# Reading a minibinder interface with Altered inheritance of mitochondria protein 41

The target is Altered inheritance of mitochondria protein 41, or possibly one domain of it: MSMKQQLTEDMKAAMKGGEKHKLGVIRLINAAIKQKEVDERIELDDTAVIAVLDKMVKQRKDSVSQFEAASREDLAAIERAEIVVIEAYLPAKMGEAEIVAAIQAAIVETGASSAADMGKLMGALKPKLAGQADMGLVSKLVKQQLA

The starting minibinder has 75 residues: MEEYTEEELEERREEVIAKLDEIKRQLRLHYINQPDEGEEKIENIIDYVIDFLEEFAKDKKSDKLFLELYEIFKQ

Predicted structure:
Amino acid sequence: MSMKQQLTEDMKAAMKGGEKHKLGVIRLINAAIKQKEVDERIELDDTAVIAVLDKMVKQRKDSVSQFEAASREDLAAIERAEIVVIEAYLPAKMGEAEIVAAIQAAIVETGASSAADMGKLMGALKPKLAGQADMGLVSKLVKQQLA
Amino acid sequence: MEEYTEEELEERREEVIAKLDEIKRQLRLHYINQPDEGEEKIENIIDYVIDFLEEFAKDKKSDKLFLELYEIFKQ
């Protein structure tokens, strides 16, 4: 069963079950998929759907950070709740241990030794880990490794 | 007049609702440090329109009216 098919079935189930929050988030997902299909004149496969969902999560994480910085926990909580629903459709990401191993390998490869080298290290990591790891977690762990 | 299936009408309605929800997010981000009564009123209006569109879905005659309005506003 494709992800688009699963999303359609889950939307119908959410309508029947009165799950307004889940329904609202699935609406947002389907609209984003549809917009991309129309703009590019294609039908998205599961890989492309995952890319759409990853972008949606990234945008919402950015919003959470902005709302937290403005002391708007009420709005940040709304965004976090949407992230929970979206992430349920994403495949499992690399675990922390796997990310640390990749960071250590990149440190050896680039010769990075301090926080001043963070840009160099992230530049080497991003092509290898984008789509497979949470890049916010990667950045956090890089800071910890170079401390 | 273009003829839409019930499924196509539902897709259009769901699409409009999703766009309205996204506008609410953009309003919140735009006024993040300067909340204002106007922004709250606009969000309440958007919530009212969303509720209306959901009730519209229960009435086949209203689907035709919704479609006519959608085509006008889409332009």

The target site is mostly helical. On one side, basic Lys20, Arg27 and Lys34 accompany Met11, Gly24 and Leu28. On the other, hydrophobic Phe67, Leu75 and Ile78 accompany acidic Glu79 and Glu82, with Arg72 in a loop. The binder initially meets the site mainly through its first helix.

All structures and binding outcomes here are computed, and none has been tested experimentally. Each mutant is built on and compared with the reference, the leading design at that point.

## Around target Leu28 and Leu75

What does I17F/D21E do in the binder's first helix? It brings a large predicted gain and becomes the reference. Phe17 lies against target Arg27, as isoleucine did. Asp21 only grazed target Leu28, whereas Glu21 rests on both Leu28 and Gly24. Glutamate's extra methylene may supply the reach, although the aromatic ring could also contribute.

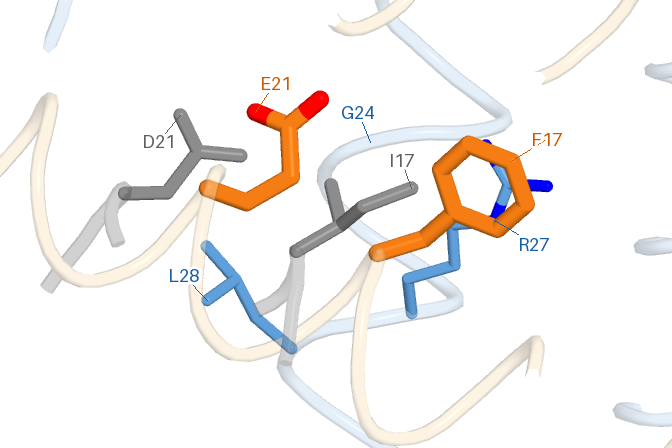
D21E and I17F, with old side chains in gray, new ones in orange, and target Gly24, Arg27 and Leu28 in blue. The close-ups each come from a single predicted structure, whose polar contacts are dashed; the discussion ignores those that don't recur across predictions.

How does Y31F/E39Y, spanning the first and second helices, fare? The predicted effect is positive, and both replacements are kept. Phe31 lightly brushes target Leu75 as well as Arg72. Position 39 trades a salt bridge with target Arg72 for contact with Leu75, suggesting that covering this hydrophobic surface is worth more than the ion pair.

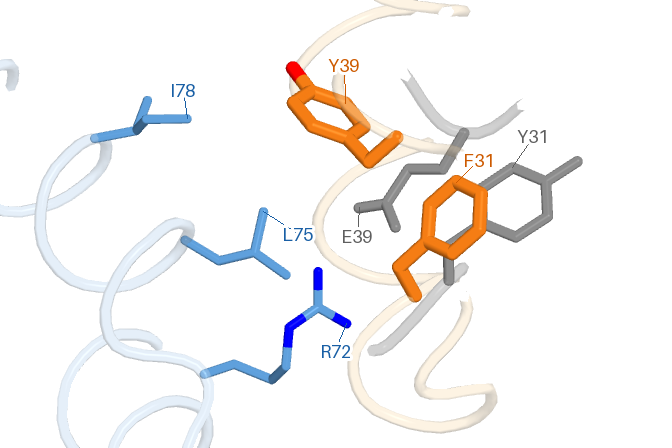
E39Y and Y31F beside target Arg72, Leu75 and Ile78.

## The third helix and the interface rim

What follows from K60P/E68K in the binder's third helix? This mutant is a better predicted binder and takes over as the reference. Neither position has a lasting target contact before or after, so the contacts do not explain the gain.

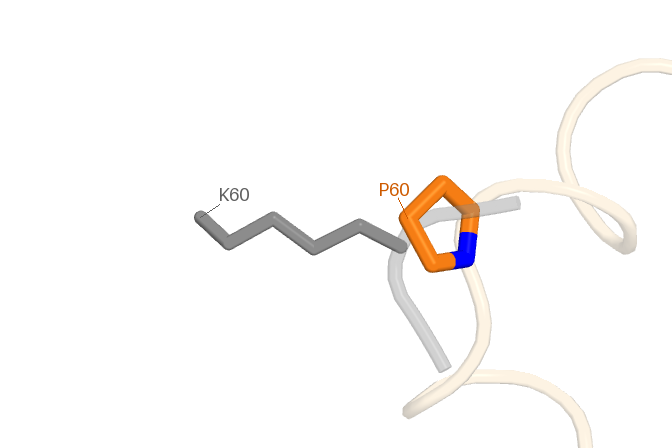
K60P, with no target residue near enough to draw.

What happens with E22Q/D36P? It is computed to be unfavorable and is dropped. Gln22 sits more firmly against target Leu28 than glutamate did, but Pro36 loses aspartate's faint contact with target Arg72. Binder Phe31 also loses its backbone hydrogen bond to that arginine, and Tyr39 leaves target Leu75 and Ile78, which may account for the cost.

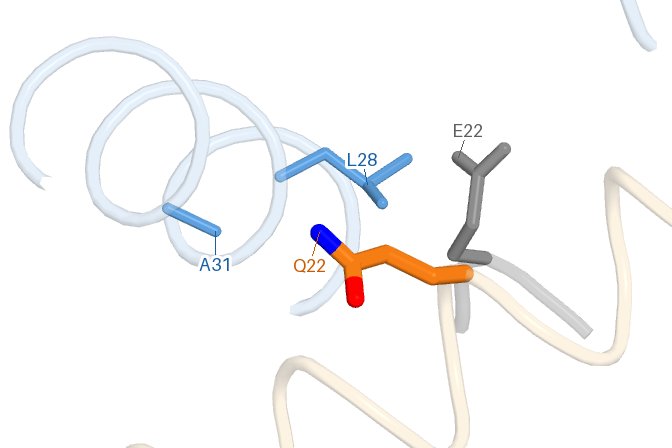
E22Q beside target Leu28 and Ala31.

And with a different partner, as D36P/K74N? The result is again a predicted loss, leaving the reference unchanged. Binder position 74 has no stable target contact in either form, while the same Phe31 and Tyr39 interactions disappear. The shared proline probably disturbs this rim in these two sequences.

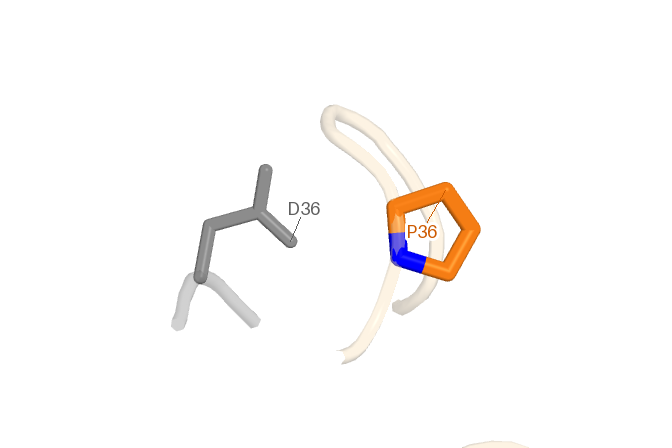
D36P, with the old binder overlaid on the new pose and no target residue close enough to show.

## Around target Phe67, Glu79 and Glu82

What comes of introducing histidines through R28H/E54H? The pair is predicted to diminish binding sharply and is discarded. Binder Arg28 lay across target Phe67, Leu75 and Ile78 while forming salt bridges with Glu79 and Glu82. Shorter, mostly neutral histidine loses those bridges and the Ile78 contact, a likely source of the damage. His54 meanwhile reduces a salt bridge with target Arg27 to a hydrogen bond.

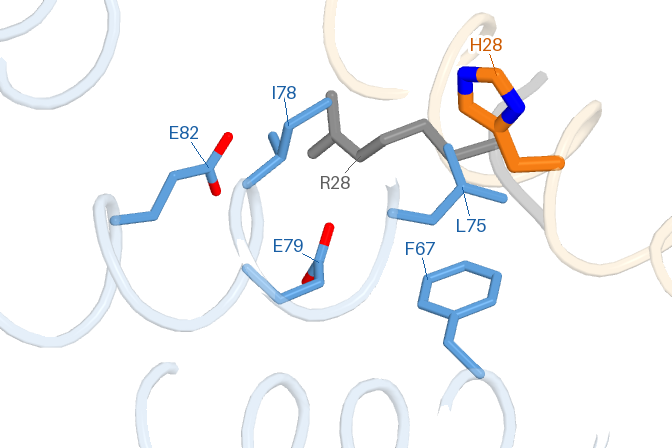
R28H among target Phe67, Leu75, Ile78, Glu79 and Glu82.

Where does L29H/D36P lead? It is computed to be favorable, and both replacements enter the reference. His29 keeps leucine's contact with target Phe67 and adds a hydrogen bond to Ser63, so a polar ring seems to suit this boundary. Pro36 now rests against target Arg72. Since the proline also appears in two unfavorable mutants, histidine is the likelier contributor, though it is not tested alone.

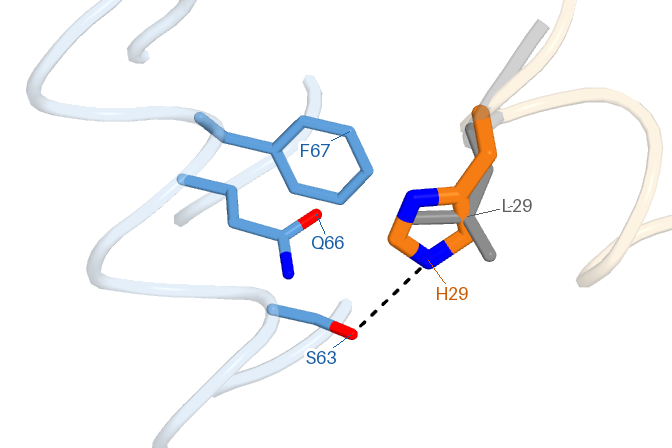
L29H beside target Ser63, Gln66 and Phe67.

How does the first helix respond to E21H/R25V? The predicted effect is strongly negative, so the reference stands. His21 retains target Gly24 and Leu28 and adds Arg27. Val25 still meets target Leu28 but cannot reproduce arginine's salt bridges to Glu79 and Glu82, plausibly the main cost.

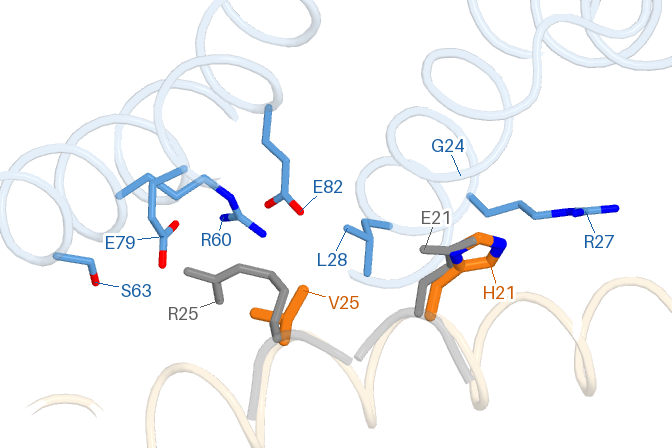
R25V and E21H with target residues including Gly24, Leu28, Glu79 and Glu82.

What about R28K/N33V? This is a much poorer predicted binder and is not kept. Lys28 preserves the salt bridges but loses target Phe67. In the binder's loop, Val33 gives up a glancing contact with target Arg72, and Gln34 and Pro36 lose their hold on that residue too. Either replacement could be responsible.

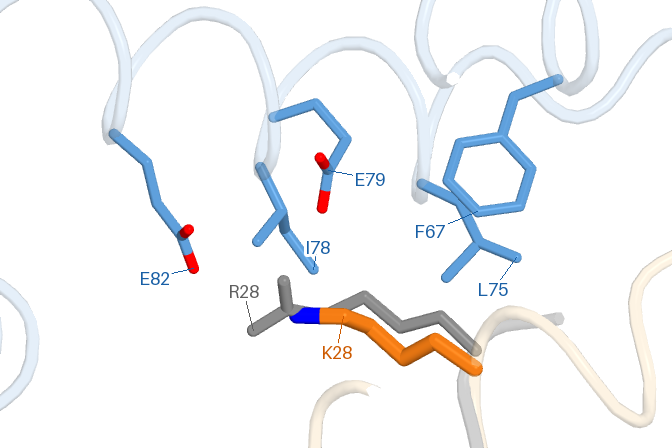
R28K among target Phe67, Leu75, Ile78, Glu79 and Glu82.

What do the larger rings of H29Y/D51W do? Predicted binding is essentially unchanged, and the reference stays. Like histidine, Tyr29 hydrogen-bonds to target Ser63 and leans on Phe67. Trp51 forfeits a salt bridge with target Lys20, which suggests that this bridge matters little.

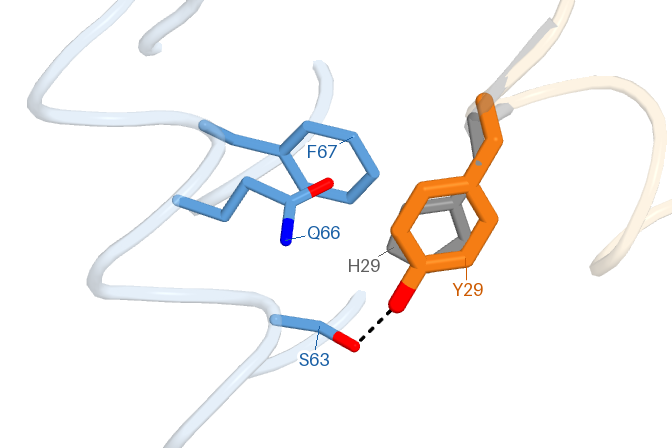
H29Y beside target Ser63, Gln66 and Phe67.

## From target Arg27 to the Arg72 loop

How does E15R/F31P turn out? It produces a large predicted loss and is set aside. Arg15 loses only a marginal contact with target Lys34. Pro31 loses the backbone hydrogen bond to target Arg72, while binder Arg28 and Ile32 both leave target Phe67. Proline may distort the end of the first helix and displace its neighbors.

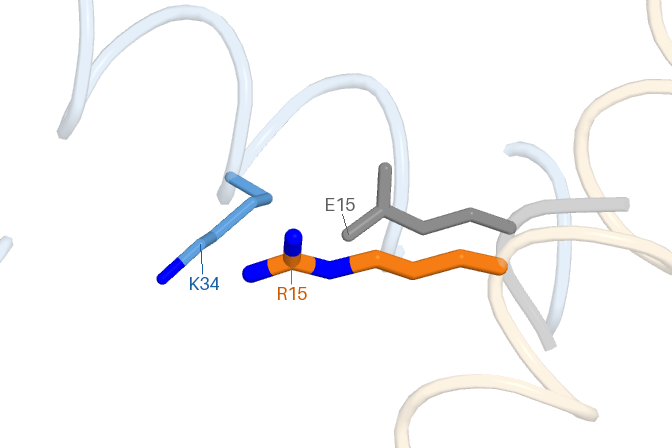
E15R near target Lys34.

What is the effect of E14L/A18Y? It is computed to be highly unfavorable, and neither replacement stays. Leu14 keeps contact with target Met11 but cannot form a salt bridge with Arg27. Tyr18 extends beyond that arginine to target Asn30 and Ala31, and binder Glu21 picks up an Arg27 bridge. Farther along, binder Arg25 and Arg28 lose target Leu28 and Phe67 respectively, so the added bulk may shift the helix.

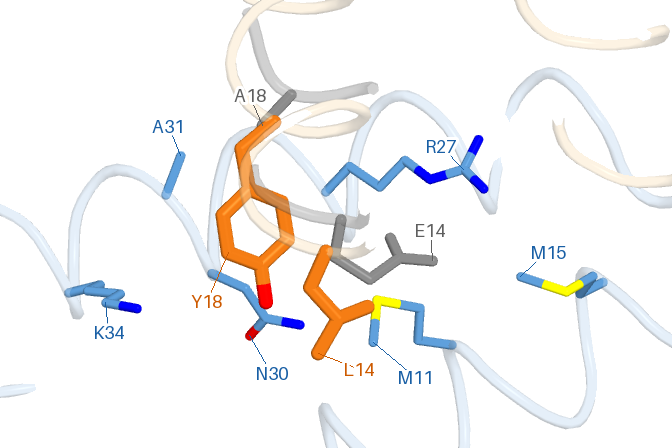
A18Y and E14L with target residues including Met11, Arg27, Asn30 and Ala31.

What if E15N/E54G removes two acidic side chains? The predicted effect is about neutral, and the reference is retained. Asn15 lets go of the weak contact with target Lys34, and Gly54 has no bridge to target Arg27. Binder Glu14 still pairs with that arginine, perhaps making Glu54 dispensable.

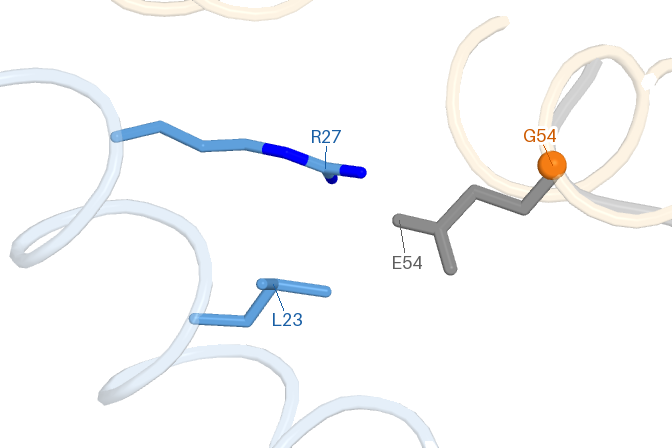
E54G near target Leu23 and Arg27.

How does F17L/R25K compare? It is predicted to diminish binding and goes no further. Leu17 still meets target Arg27, and Lys25 maintains the bridges to target Glu79 and Glu82. However, binder Arg28 loses target Phe67 and its Glu79 bridge, and Gln34 loses its backbone hydrogen bond to target Arg72. Conserving charge apparently does not guarantee the same fit.

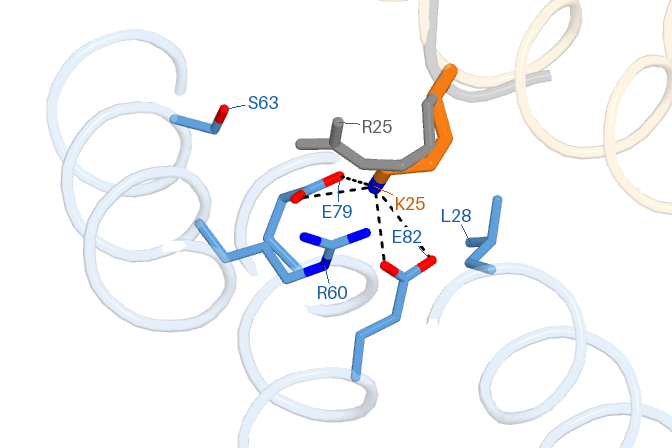
R25K with target Leu28, Arg60, Ser63, Glu79 and Glu82.

What does D51V/E54S change in the second helix? Computed binding stays roughly level, so the mutant is not adopted. The salt bridges to target Lys20 and Arg27 both vanish, while binder Arg25 gains a hydrogen bond to target Ser63. As earlier mutants suggest, these outer bridges seem to contribute little.

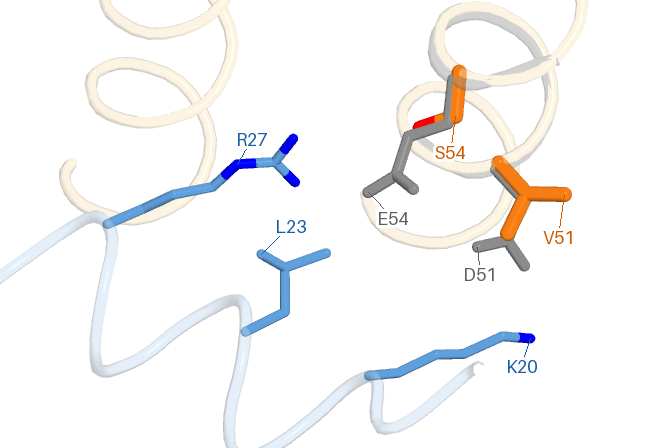
E54S and D51V near target Lys20, Leu23 and Arg27.

What results from F17M/E21D? The predicted loss is large, and the reference holds. Met17 stays against target Arg27, but Asp21 no longer reaches target Gly24, and binder Arg25 slips off target Leu28. This supports the value of glutamate's length, although position 17 again changes alongside it.

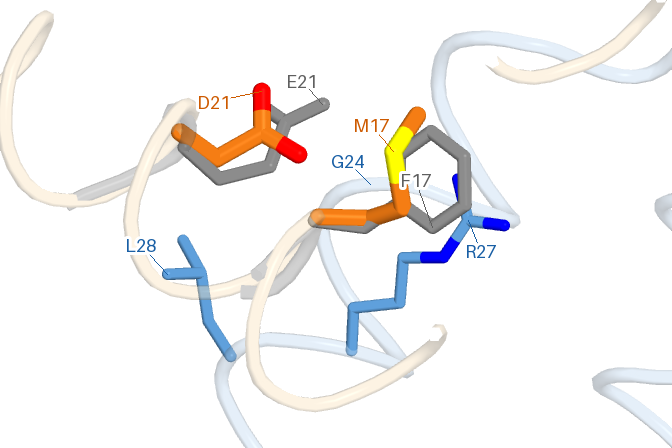
E21D and F17M beside target Gly24, Arg27 and Leu28.

How does R28K/Y39S perform? It is a poorer predicted binder and is not carried forward. Lys28 again keeps its salt bridges but misses target Phe67, which arginine's flat guanidinium group may cover better. Small Ser39 gives up target Leu75 and merely skims Arg72, so both replacements reduce hydrophobic contact.

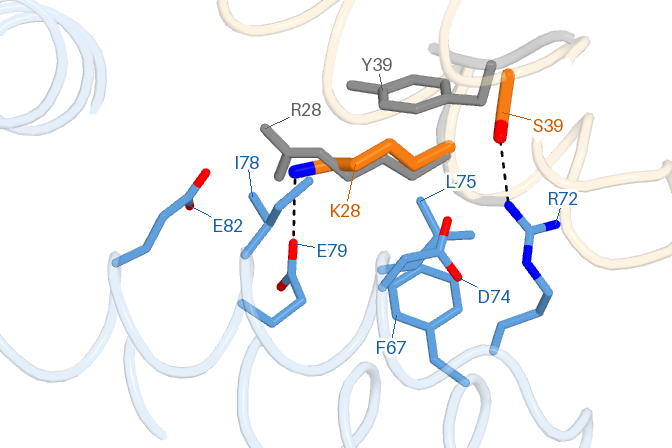
R28K and Y39S with target residues including Phe67, Arg72, Leu75, Glu79 and Glu82.

## The whole interface

The best design overall carries I17F/D21E/L29H/Y31F/D36P/E39Y/K60P/E68K, with a large predicted gain over the start and a confidently modelled interface.

Its sequence is: MEEYTEEELEERREEVFAKLEEIKRQLRHHFINQPPEGYEKIENIIDYVIDFLEEFAKDPKSDKLFLKLYEIFKQ

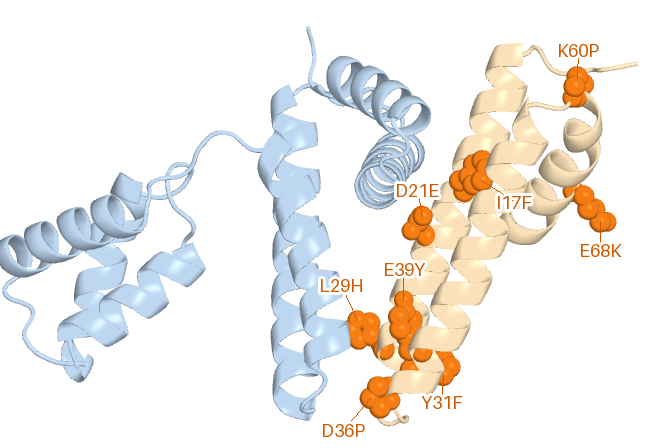
The final complex, with the target in pale blue, the binder in pale orange, and side chains that differ from the start as orange spheres.

Because replacements come in pairs, preferences at single positions remain inferences. The predictions favor arginines at binder positions 25 and 28, which pair with target Glu79 and Glu82 while covering nearby hydrophobic side chains. Facing target Gly24, Arg27 and Leu28, they favor glutamates at 14 and 21, phenylalanine at 17 and a small residue at 18. A hydrogen-bonding ring, histidine or tyrosine, suits position 29 beside target Ser63 and Phe67. At the rim, binder Tyr39 covers target Leu75, while Phe31, Ile32 and Gln34 hold target Arg72 through backbone hydrogen bonds.

Binder positions 51 and 54 appear tolerant. The predictions argue against replacing either central arginine, even with lysine, shortening Glu21 or Tyr39, placing proline at 31, or combining a bulky residue at 18 with loss of the charge at 14.